# Reshaping a minibinder for a Vulcanisaeta GINS protein

The target was a GINS subunit domain-containing protein from Vulcanisaeta.

Target sequence: MSAGRDFINQVIMEIENSILKPLEDIESSAEGILENLSESMNIEKPKVIATVNPTNECIEYVDKNQQCQVITGKYFPEESIILINYRIDMNTLLHLFAHHVHAVEMGKAKYVRVRRLEELRLPWELRPTEIVAMYRTAQLVRMLQPRAWRIYNEEIKPRIKEIDEKFNSVRFTVNYIERQVEHILSSRRSIQ

Starting binder: SKEEKKIKKLVRVLDILIYIIFNDLQEKGIVSKELYKEYKKQLKSNNPEEKIEFIEKLIEVKKK

Predicted complex (target, then binder):
């Protein structure tokens, strides 16, 4: 029926095998790093979701000037989810975990209310929960055991490289299939 | 449920495909402000059919 739908279905399996599976491996490895910290602190382990696209890139202001910050991650306290770009930076991962630790200590309902008030009243750099997270990050870095760095260097970094390489392969496939679909449609019009 | 997991996985795969095509359009400098806003809206959608329709739209933009 739709040539576009057949094209999309053909690419879906390639993306699942070539990009999504390595992303899921990165998520598991990052959770492994946080598991040791969570156990030592006697708190629940958060879930990690890795994304391929940058998160929350831009804020549009009333005058239509756009101020963009590359936000490499976000913590969702109610779900206990760390959302982070697949090009994981250890300090960014631990900063988001520091928010998780604070939310557990304060109680998640209270933490959400405090964060909302801070967002309404204070620029990011002056928010007390961000300042606590920065302070806690330094402590967490010192708590990391050598196994955490081995997971990062031996499991996460190679998969980042794998995904980067696979992006180019999928882009080539998308361009090739798109051109073949157009050629087929042009041939059918000639036969009419 | 198994069906919910399959839908969530499909959504993730479609988001990856959207990003790949959209990034190519950005590199070529052919992304309008309206297309960028629609892209951000589609990343929040959990509806696979809406995402597939957007992918088809991106492919048409790419032909230019």
């Amino acid at each position: 029926m739709s040539a576009g739908r057949d094209f999309i279905n053909q690419v879906i399996m390639e993306i699942e095998n070539s990009i999504l599976k390595p992303l899921e491996d990165i998520e598991s490895s990052a959770e492994g790093i946080l598991e040791n910290l969570s156990e030592s602190m006697n708190i629940e382990k958060p879930k990690v979701i890795a994304t391929v696209n940058p998160t929350n890139e831009c804020i549009e202001y009333v005058d239509k000037n756009q101020q963009c910050q590359v936000i490499t991650g976000k913590y969702f306290p109610e779900e206990s989810i760390i959302l982070i770009n697949y090009r994981i930076d250890m300090n960014t991962l631990l900063h988001l975990f520091a928010h998780h630790v604070h939310a557990v200590e304060m109680g998640k309902a209270k933490y959400v209310r405090v964060r909302r008030l801070e967002e309404l009243r204070l620029p990011w750099e002056l928010r007390p929960t961000e300042i606590v997270a920065m302070y806690r990050t330094a402590q967490l870095v010192r708590m990391l055991q050598p196994r955490a760095w081995r997971i990062y260097n031996e499991e996460i970094k190679p998969r980042i490289k794998e995904i980067d390489e696979k992006f180019n392969s999928v882009r080539f496939t998308v361009n090739y299939i798109e051109r073949q679909v157009e050629h087929i449609l042009s041939s059918r019009r000639s036969i009419q | 449920s198994k069906e919910e997991k399959k839908i969530k996985k499909l959504v993730r795969v479609l988001d990856i495909l959207i990003y790949i095509i959209f990034n190519d359009l950005q590199e070529k400098g052919i992304v309008s402000k309206e297309l960028y806003k629609e892209y951000k809206k589609q990343l929040k959608s959990n509806n696979p059919e809406e995402k597939i329709e957007f992918i088809e739209k991106l492919i048409e933009v790419k032909k230019k």

All structures and binding effects here were computed, and none was tested experimentally.

## Variant 1

We began with p.Val13Ile, p.Leu17Ile, p.Lys62Leu and p.Lys63Leu. Binder Val13 and Leu17 lay around target Ile15, while the lysines reached target Asn175, Glu178 and Glu182.

The prediction labeled this variant affinity-preserving, and the starting design stayed. Each isoleucine added a contact, but the lysines' hydrogen bond and salt bridge vanished, so gains and losses may have canceled.

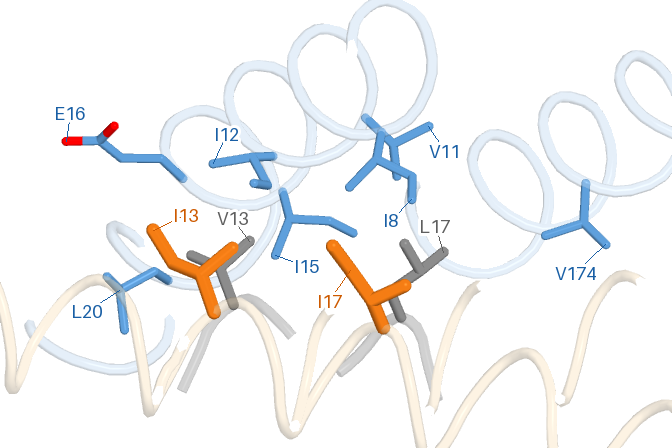
Substitutions p.Val13Ile and p.Leu17Ile near target Ile12 and Ile15, with old side chains gray, new ones orange and target residues blue. In every panel, a dashed line is a polar contact in that particular model; the description keeps to bonds found in a majority of the models.

## Variant 2

Next, p.Asp24Met replaced a salt bridge partner of target Arg171.

The target was predicted to find this a tighter partner, and it became the running best. Methionine packed against target Arg171 and Val174, suggesting that the spot preferred nonpolar contact to a charge pair.

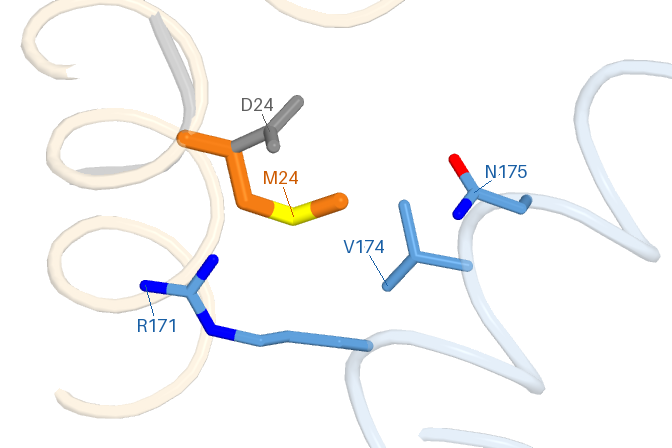
Substitution p.Asp24Met beside target Arg171 and Val174.

## Variant 3

Here p.Arg12Asn, p.Ile20Trp, p.Glu49Asp and p.Glu56Tyr came together. The arginine had paired with target Glu27 and both glutamates with target Arg5; the isoleucine sat against target Phe167 and Val170.

Against the running best, this likely lost heavily on binding. No reliable pose emerged. Crowding by tryptophan or disrupted salt bridges could have been responsible.

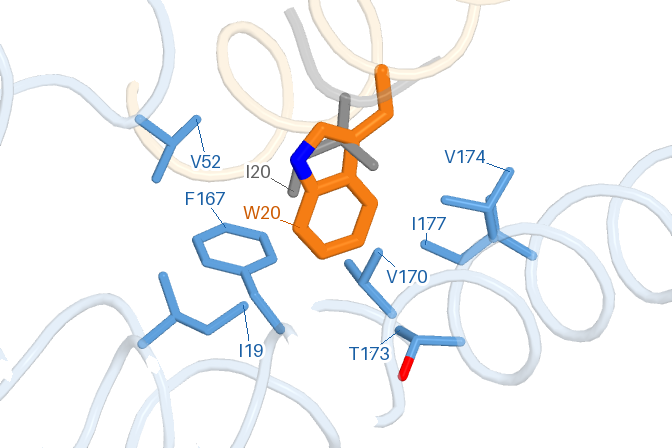
Substitution p.Ile20Trp with target Phe167 and Val170.

## Variant 4

Then came p.Lys9Arg and p.Val13Ser. The lysine had touched target Glu16 and Leu20, the valine target Ile12, Ile15 and Glu16.

The pair was expected to outperform the running best as a binder, and both were kept. Arginine formed salt bridges with target Glu16 and Glu24, while serine retained only target Ile12. The charge pairing plausibly helped, though neither substitution was tried alone.

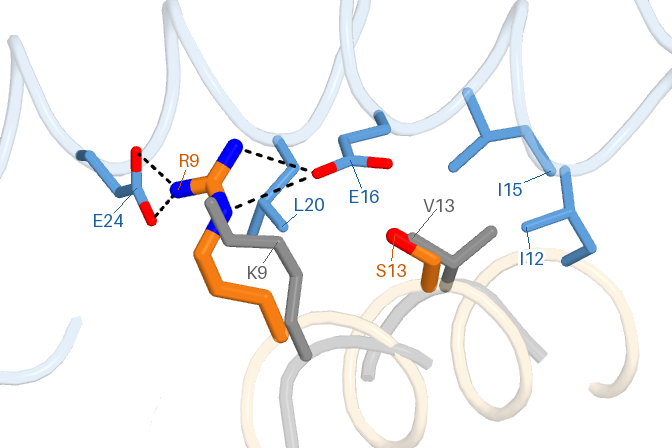
Substitutions p.Lys9Arg and p.Val13Ser near target Ile12, Glu16 and Glu24.

## Variant 5

This variant combined p.Tyr19Phe, p.Tyr39Glu, p.Ile52Val and p.Lys63Leu. Binder Tyr19 had rested on target Val52 and Asn53, and binder Tyr39 grazed that asparagine. The isoleucine met target Arg5, the lysine target Glu178.

So modified, the binder was predicted to bind less readily. Glutamate made no lasting contact, while the other three still packed against the target. The contacts left the cause unclear.

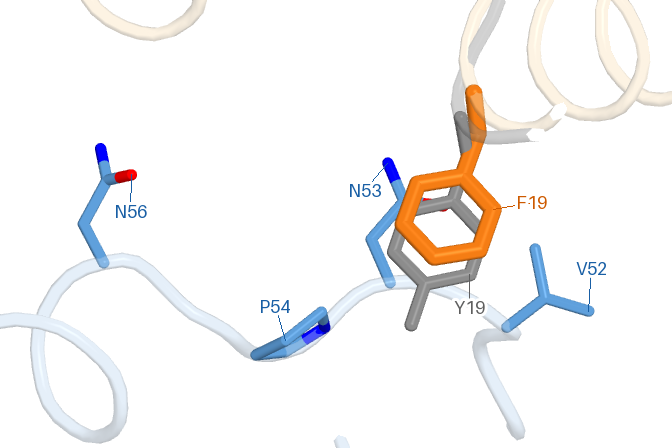
Substitution p.Tyr19Phe beside target Val52, Asn53 and Pro54.

## Variant 6

With p.Ser13Gly, a side chain resting on target Ile12 was removed.

The prediction was affinity-lowering. Glycine only skimmed the target, and binder Arg9 lost its salt bridge to target Glu16. Poorer packing and a more flexible helix were both plausible reasons.

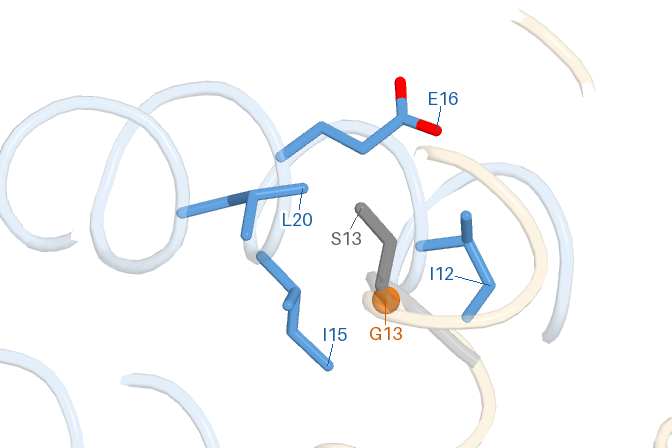
Substitution p.Ser13Gly near target Ile12 and Glu16.

## Variant 7

We turned to p.Asn23Gln and p.Ile59Ser. The asparagine had brushed target Arg171; the isoleucine had no stable contact.

The target was expected to find this a looser partner. The binder shifted, with serine grazing target Ile177 and Gln180. Binder Lys62 lost its polar links to target Asn175 and Glu178, which may explain the decline.

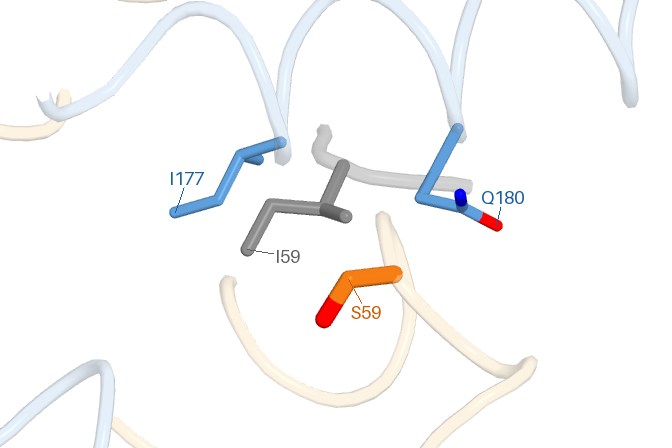
Substitution p.Ile59Ser near target Ile177 and Gln180, with the old binder overlaid on the new pose.

## Variant 8

Next were p.Ser13Ile, p.Ile20Pro, p.Met24Gln and p.Lys62Leu. The old residues' target partners included Ile12, Phe167, Val174 and Glu178, respectively.

This likely lost to the running best on binding by a wide margin, and it could not be placed with confidence. Proline, which disrupts helices, was the natural suspect, although its effect was not isolated.

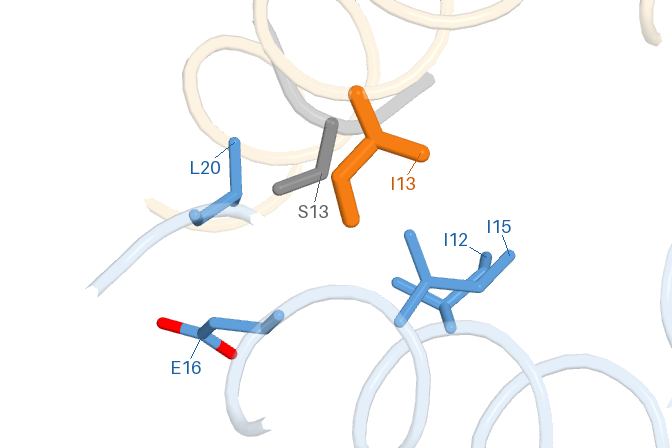
Substitution p.Ser13Ile with target Ile12 and Ile15.

## Variant 9

Substitutions p.Ser32Leu and p.Lys63Arg changed a loop serine without a regular partner and a lysine lying against target Glu178.

In predicted binding, the running best was merely matched, so it stayed. The new arginine paired with target Glu182, but binder Arg9 let go of target Glu16, perhaps an even trade.

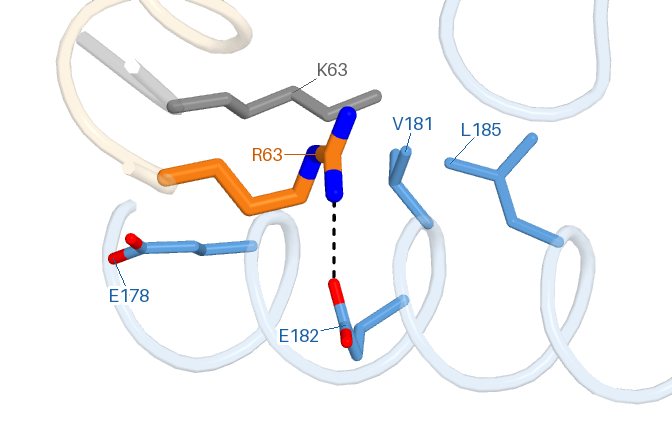
Substitution p.Lys63Arg beside target Glu178 and Glu182.

## Variant 10

On its own, p.Asn23Glu put a negative charge where asparagine had lightly touched target Arg171.

The modeled binder now bound less readily. Glutamate formed no salt bridge, the pose moved, and binder Ile21 left target Val174. The charge may have disturbed how the helix sat.

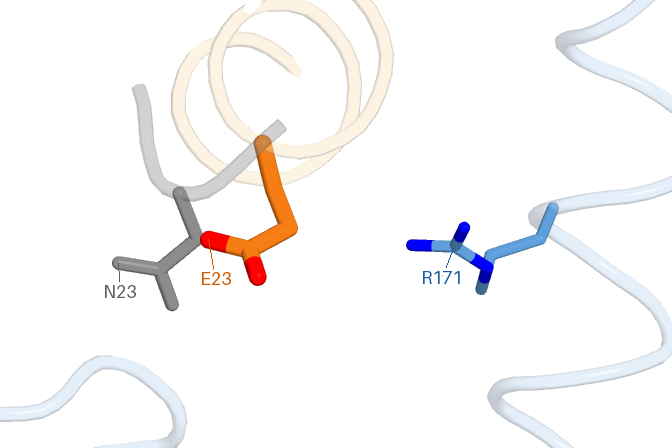
Substitution p.Asn23Glu near target Arg171.

## Variant 11

In the binder's second helix, p.Tyr36Met replaced a ring that leaned on target Ile59.

The variant was computed to be affinity-preserving and was not kept. Methionine lost that contact, which apparently contributed little.

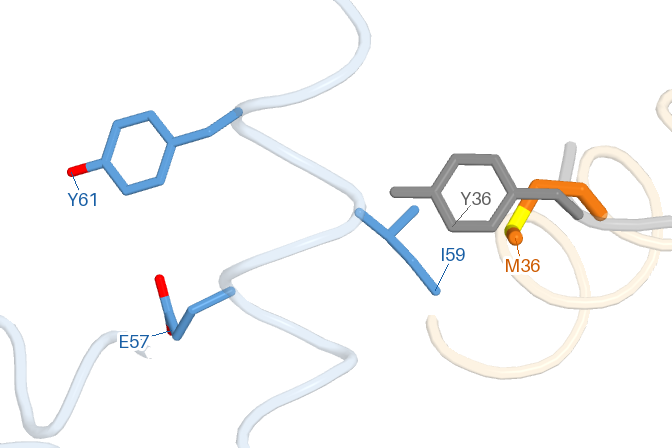
Substitution p.Tyr36Met near target Ile59.

## Variant 12

The third helix received p.Ile55Val, p.Glu56Leu, p.Ile59Ser and p.Lys63Arg. Binder Ile55, Glu56 and Lys63 had met target Ile8, Arg5 and Glu178, respectively; binder Ile59 lacked a steady partner.

The target was predicted to find this a tighter partner, and all four were carried forward. Valine kept target Ile8, leucine covered target Gly4 and Ile8, serine hydrogen-bonded to target Glu178, and arginine met target Glu182. The new packing and hydrogen bond may together have outweighed the lost salt bridge to target Arg5.

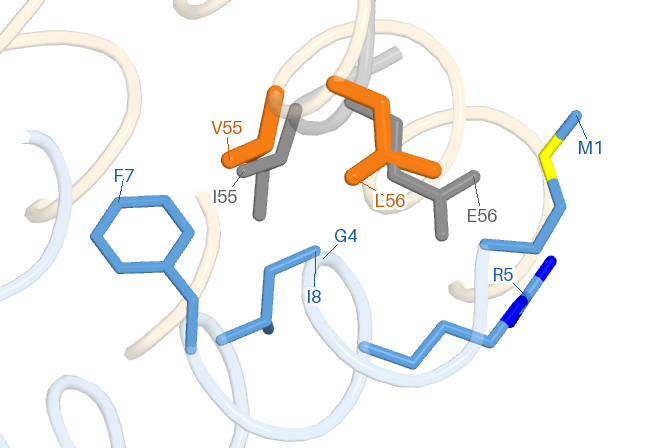
Substitutions p.Glu56Leu and p.Ile55Val near target Gly4, Arg5 and Ile8.

## Variant 13

Substitution p.Lys2Glu reversed a charge that had no lasting target contact.

It likely tied on binding with the running best, which stayed. Glutamate found no partner either, presumably lying too far from the interface.

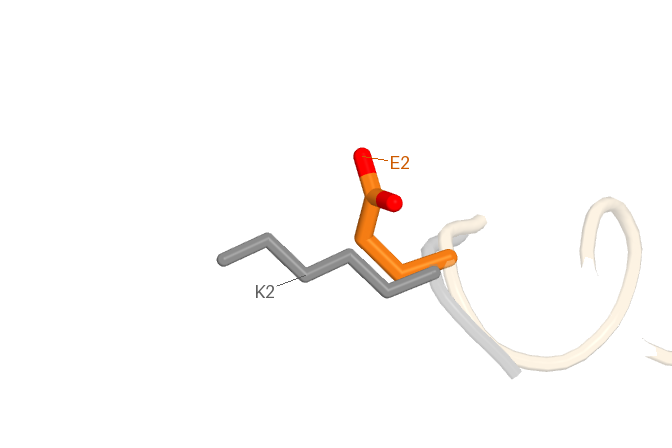
Substitution p.Lys2Glu, with no target residue close enough to draw.

## Variant 14

Then came p.Leu17Ile, p.Ile20Val, p.Ile21Met and p.Leu43Phe. Binder Leu17 had covered target Val11, Ile12 and Ile15, and binder Ile20 target Phe167 and Val170. The other two made only glancing contacts.

The running best was predicted to remain by far the better binder. Yet the packing partners largely persisted, although binder Tyr39 lost its hydrogen bond to target Asn53. The contacts did not explain so large a drop; side-chain shape may have mattered.

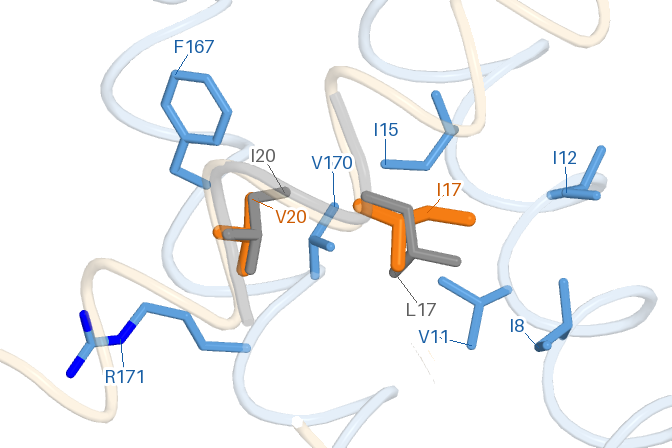
Substitutions p.Leu17Ile and p.Ile20Val near target Val11, Ile15, Phe167 and Val170.

## Variant 15

Substitutions p.Leu25Ile and p.Val61Ile altered two residues without stable target contacts.

The binder was expected to bind as before, and neither was kept. The isoleucines also stayed off the target, which probably explained the tie.

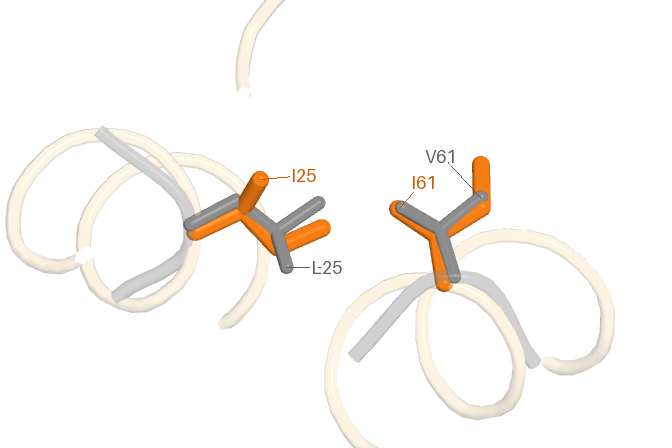
Substitutions p.Leu25Ile and p.Val61Ile, with no target residue near enough to show.

## Variant 16

This variant joined p.Arg9His, p.Met24Glu, p.Glu27Tyr and p.Ser59Ile. Arginine had paired with target Glu24, methionine and glutamate had engaged target Arg171, and serine had bonded to target Glu178.

The set was classed as affinity-lowering in the prediction. Histidine hydrogen-bonded to target Glu24, and isoleucine met target Phe7 and Glu178. However, the salt bridges, methionine's packing and serine's hydrogen bond disappeared, and any of these losses could have contributed.

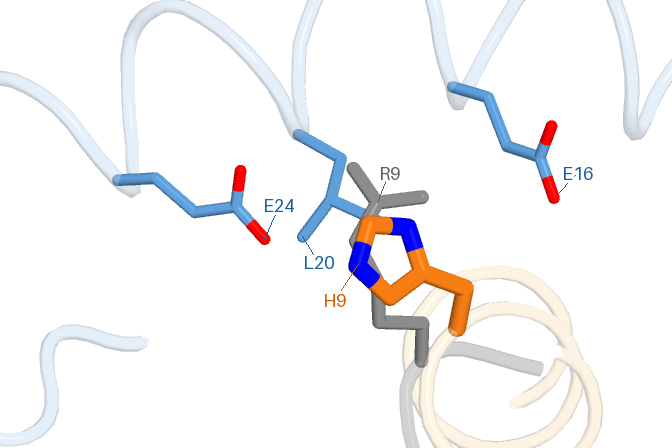
Substitution p.Arg9His near target Leu20 and Glu24.

## Variant 17

Substitutions p.Asn23Gln and p.Lys64Gln replaced residues that had no persistent contact in the running best.

The target was predicted to find this an unchanged partner, so neither was adopted. Binder Gln23 just brushed target Arg171 and binder Gln64 stayed free, apparently adding little.

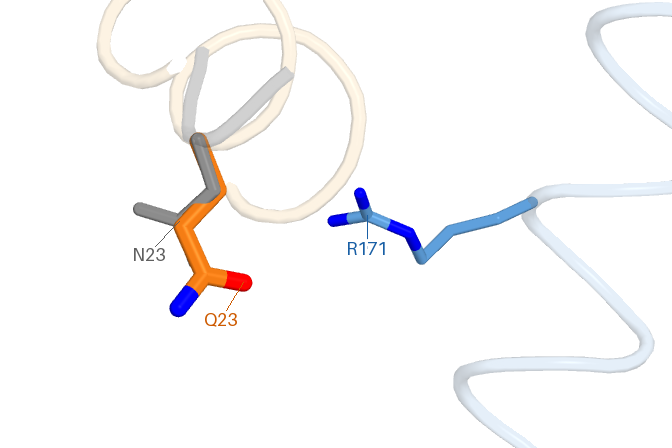
Substitution p.Asn23Gln near target Arg171.

## What the predictions favored

The overall best was variant 12, carrying p.Lys9Arg, p.Val13Ser, p.Asp24Met, p.Ile55Val, p.Glu56Leu, p.Ile59Ser and p.Lys63Arg. It was predicted to bind far better than the start, with a confidently modeled interface.

Final binder: SKEEKKIKRLVRSLDILIYIIFNMLQEKGIVSKELYKEYKKQLKSNNPEEKIEFVLKLSEVKRK

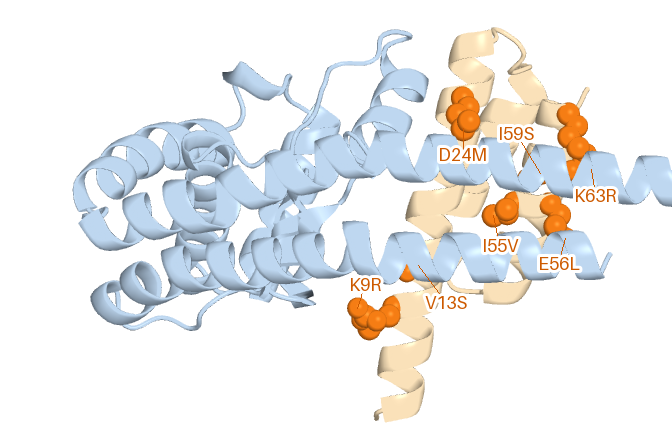
The final complex, with the target pale blue, the binder pale orange and side chains that differ from the start as orange spheres.

The predictions favored a nonpolar center, with binder Ile16, Leu17 and Ile20 covering target Ile15, Phe167 and Val170, and binder Tyr19 on the target's Val52 loop. Binder Met24 extended that surface to target Val174 and was the only gain traced to a single substitution. Binder Ile52, Val55 and Leu56 formed another nonpolar patch around target Ile8.

Around this center, the favored design placed complementary polar groups. Binder Arg9, Arg12, Glu27 and Glu49 paired with target Glu24, Glu27, Arg171 and Arg5, respectively, while binder Ser59 and Lys62 engaged target Glu178.

The predictions argued against glycine at binder position 13 and glutamate at 23. Every large loss included a replacement of binder Ile20, always alongside other substitutions, so keeping it looked prudent. Changes confined to residues away from the interface brought no predicted benefit.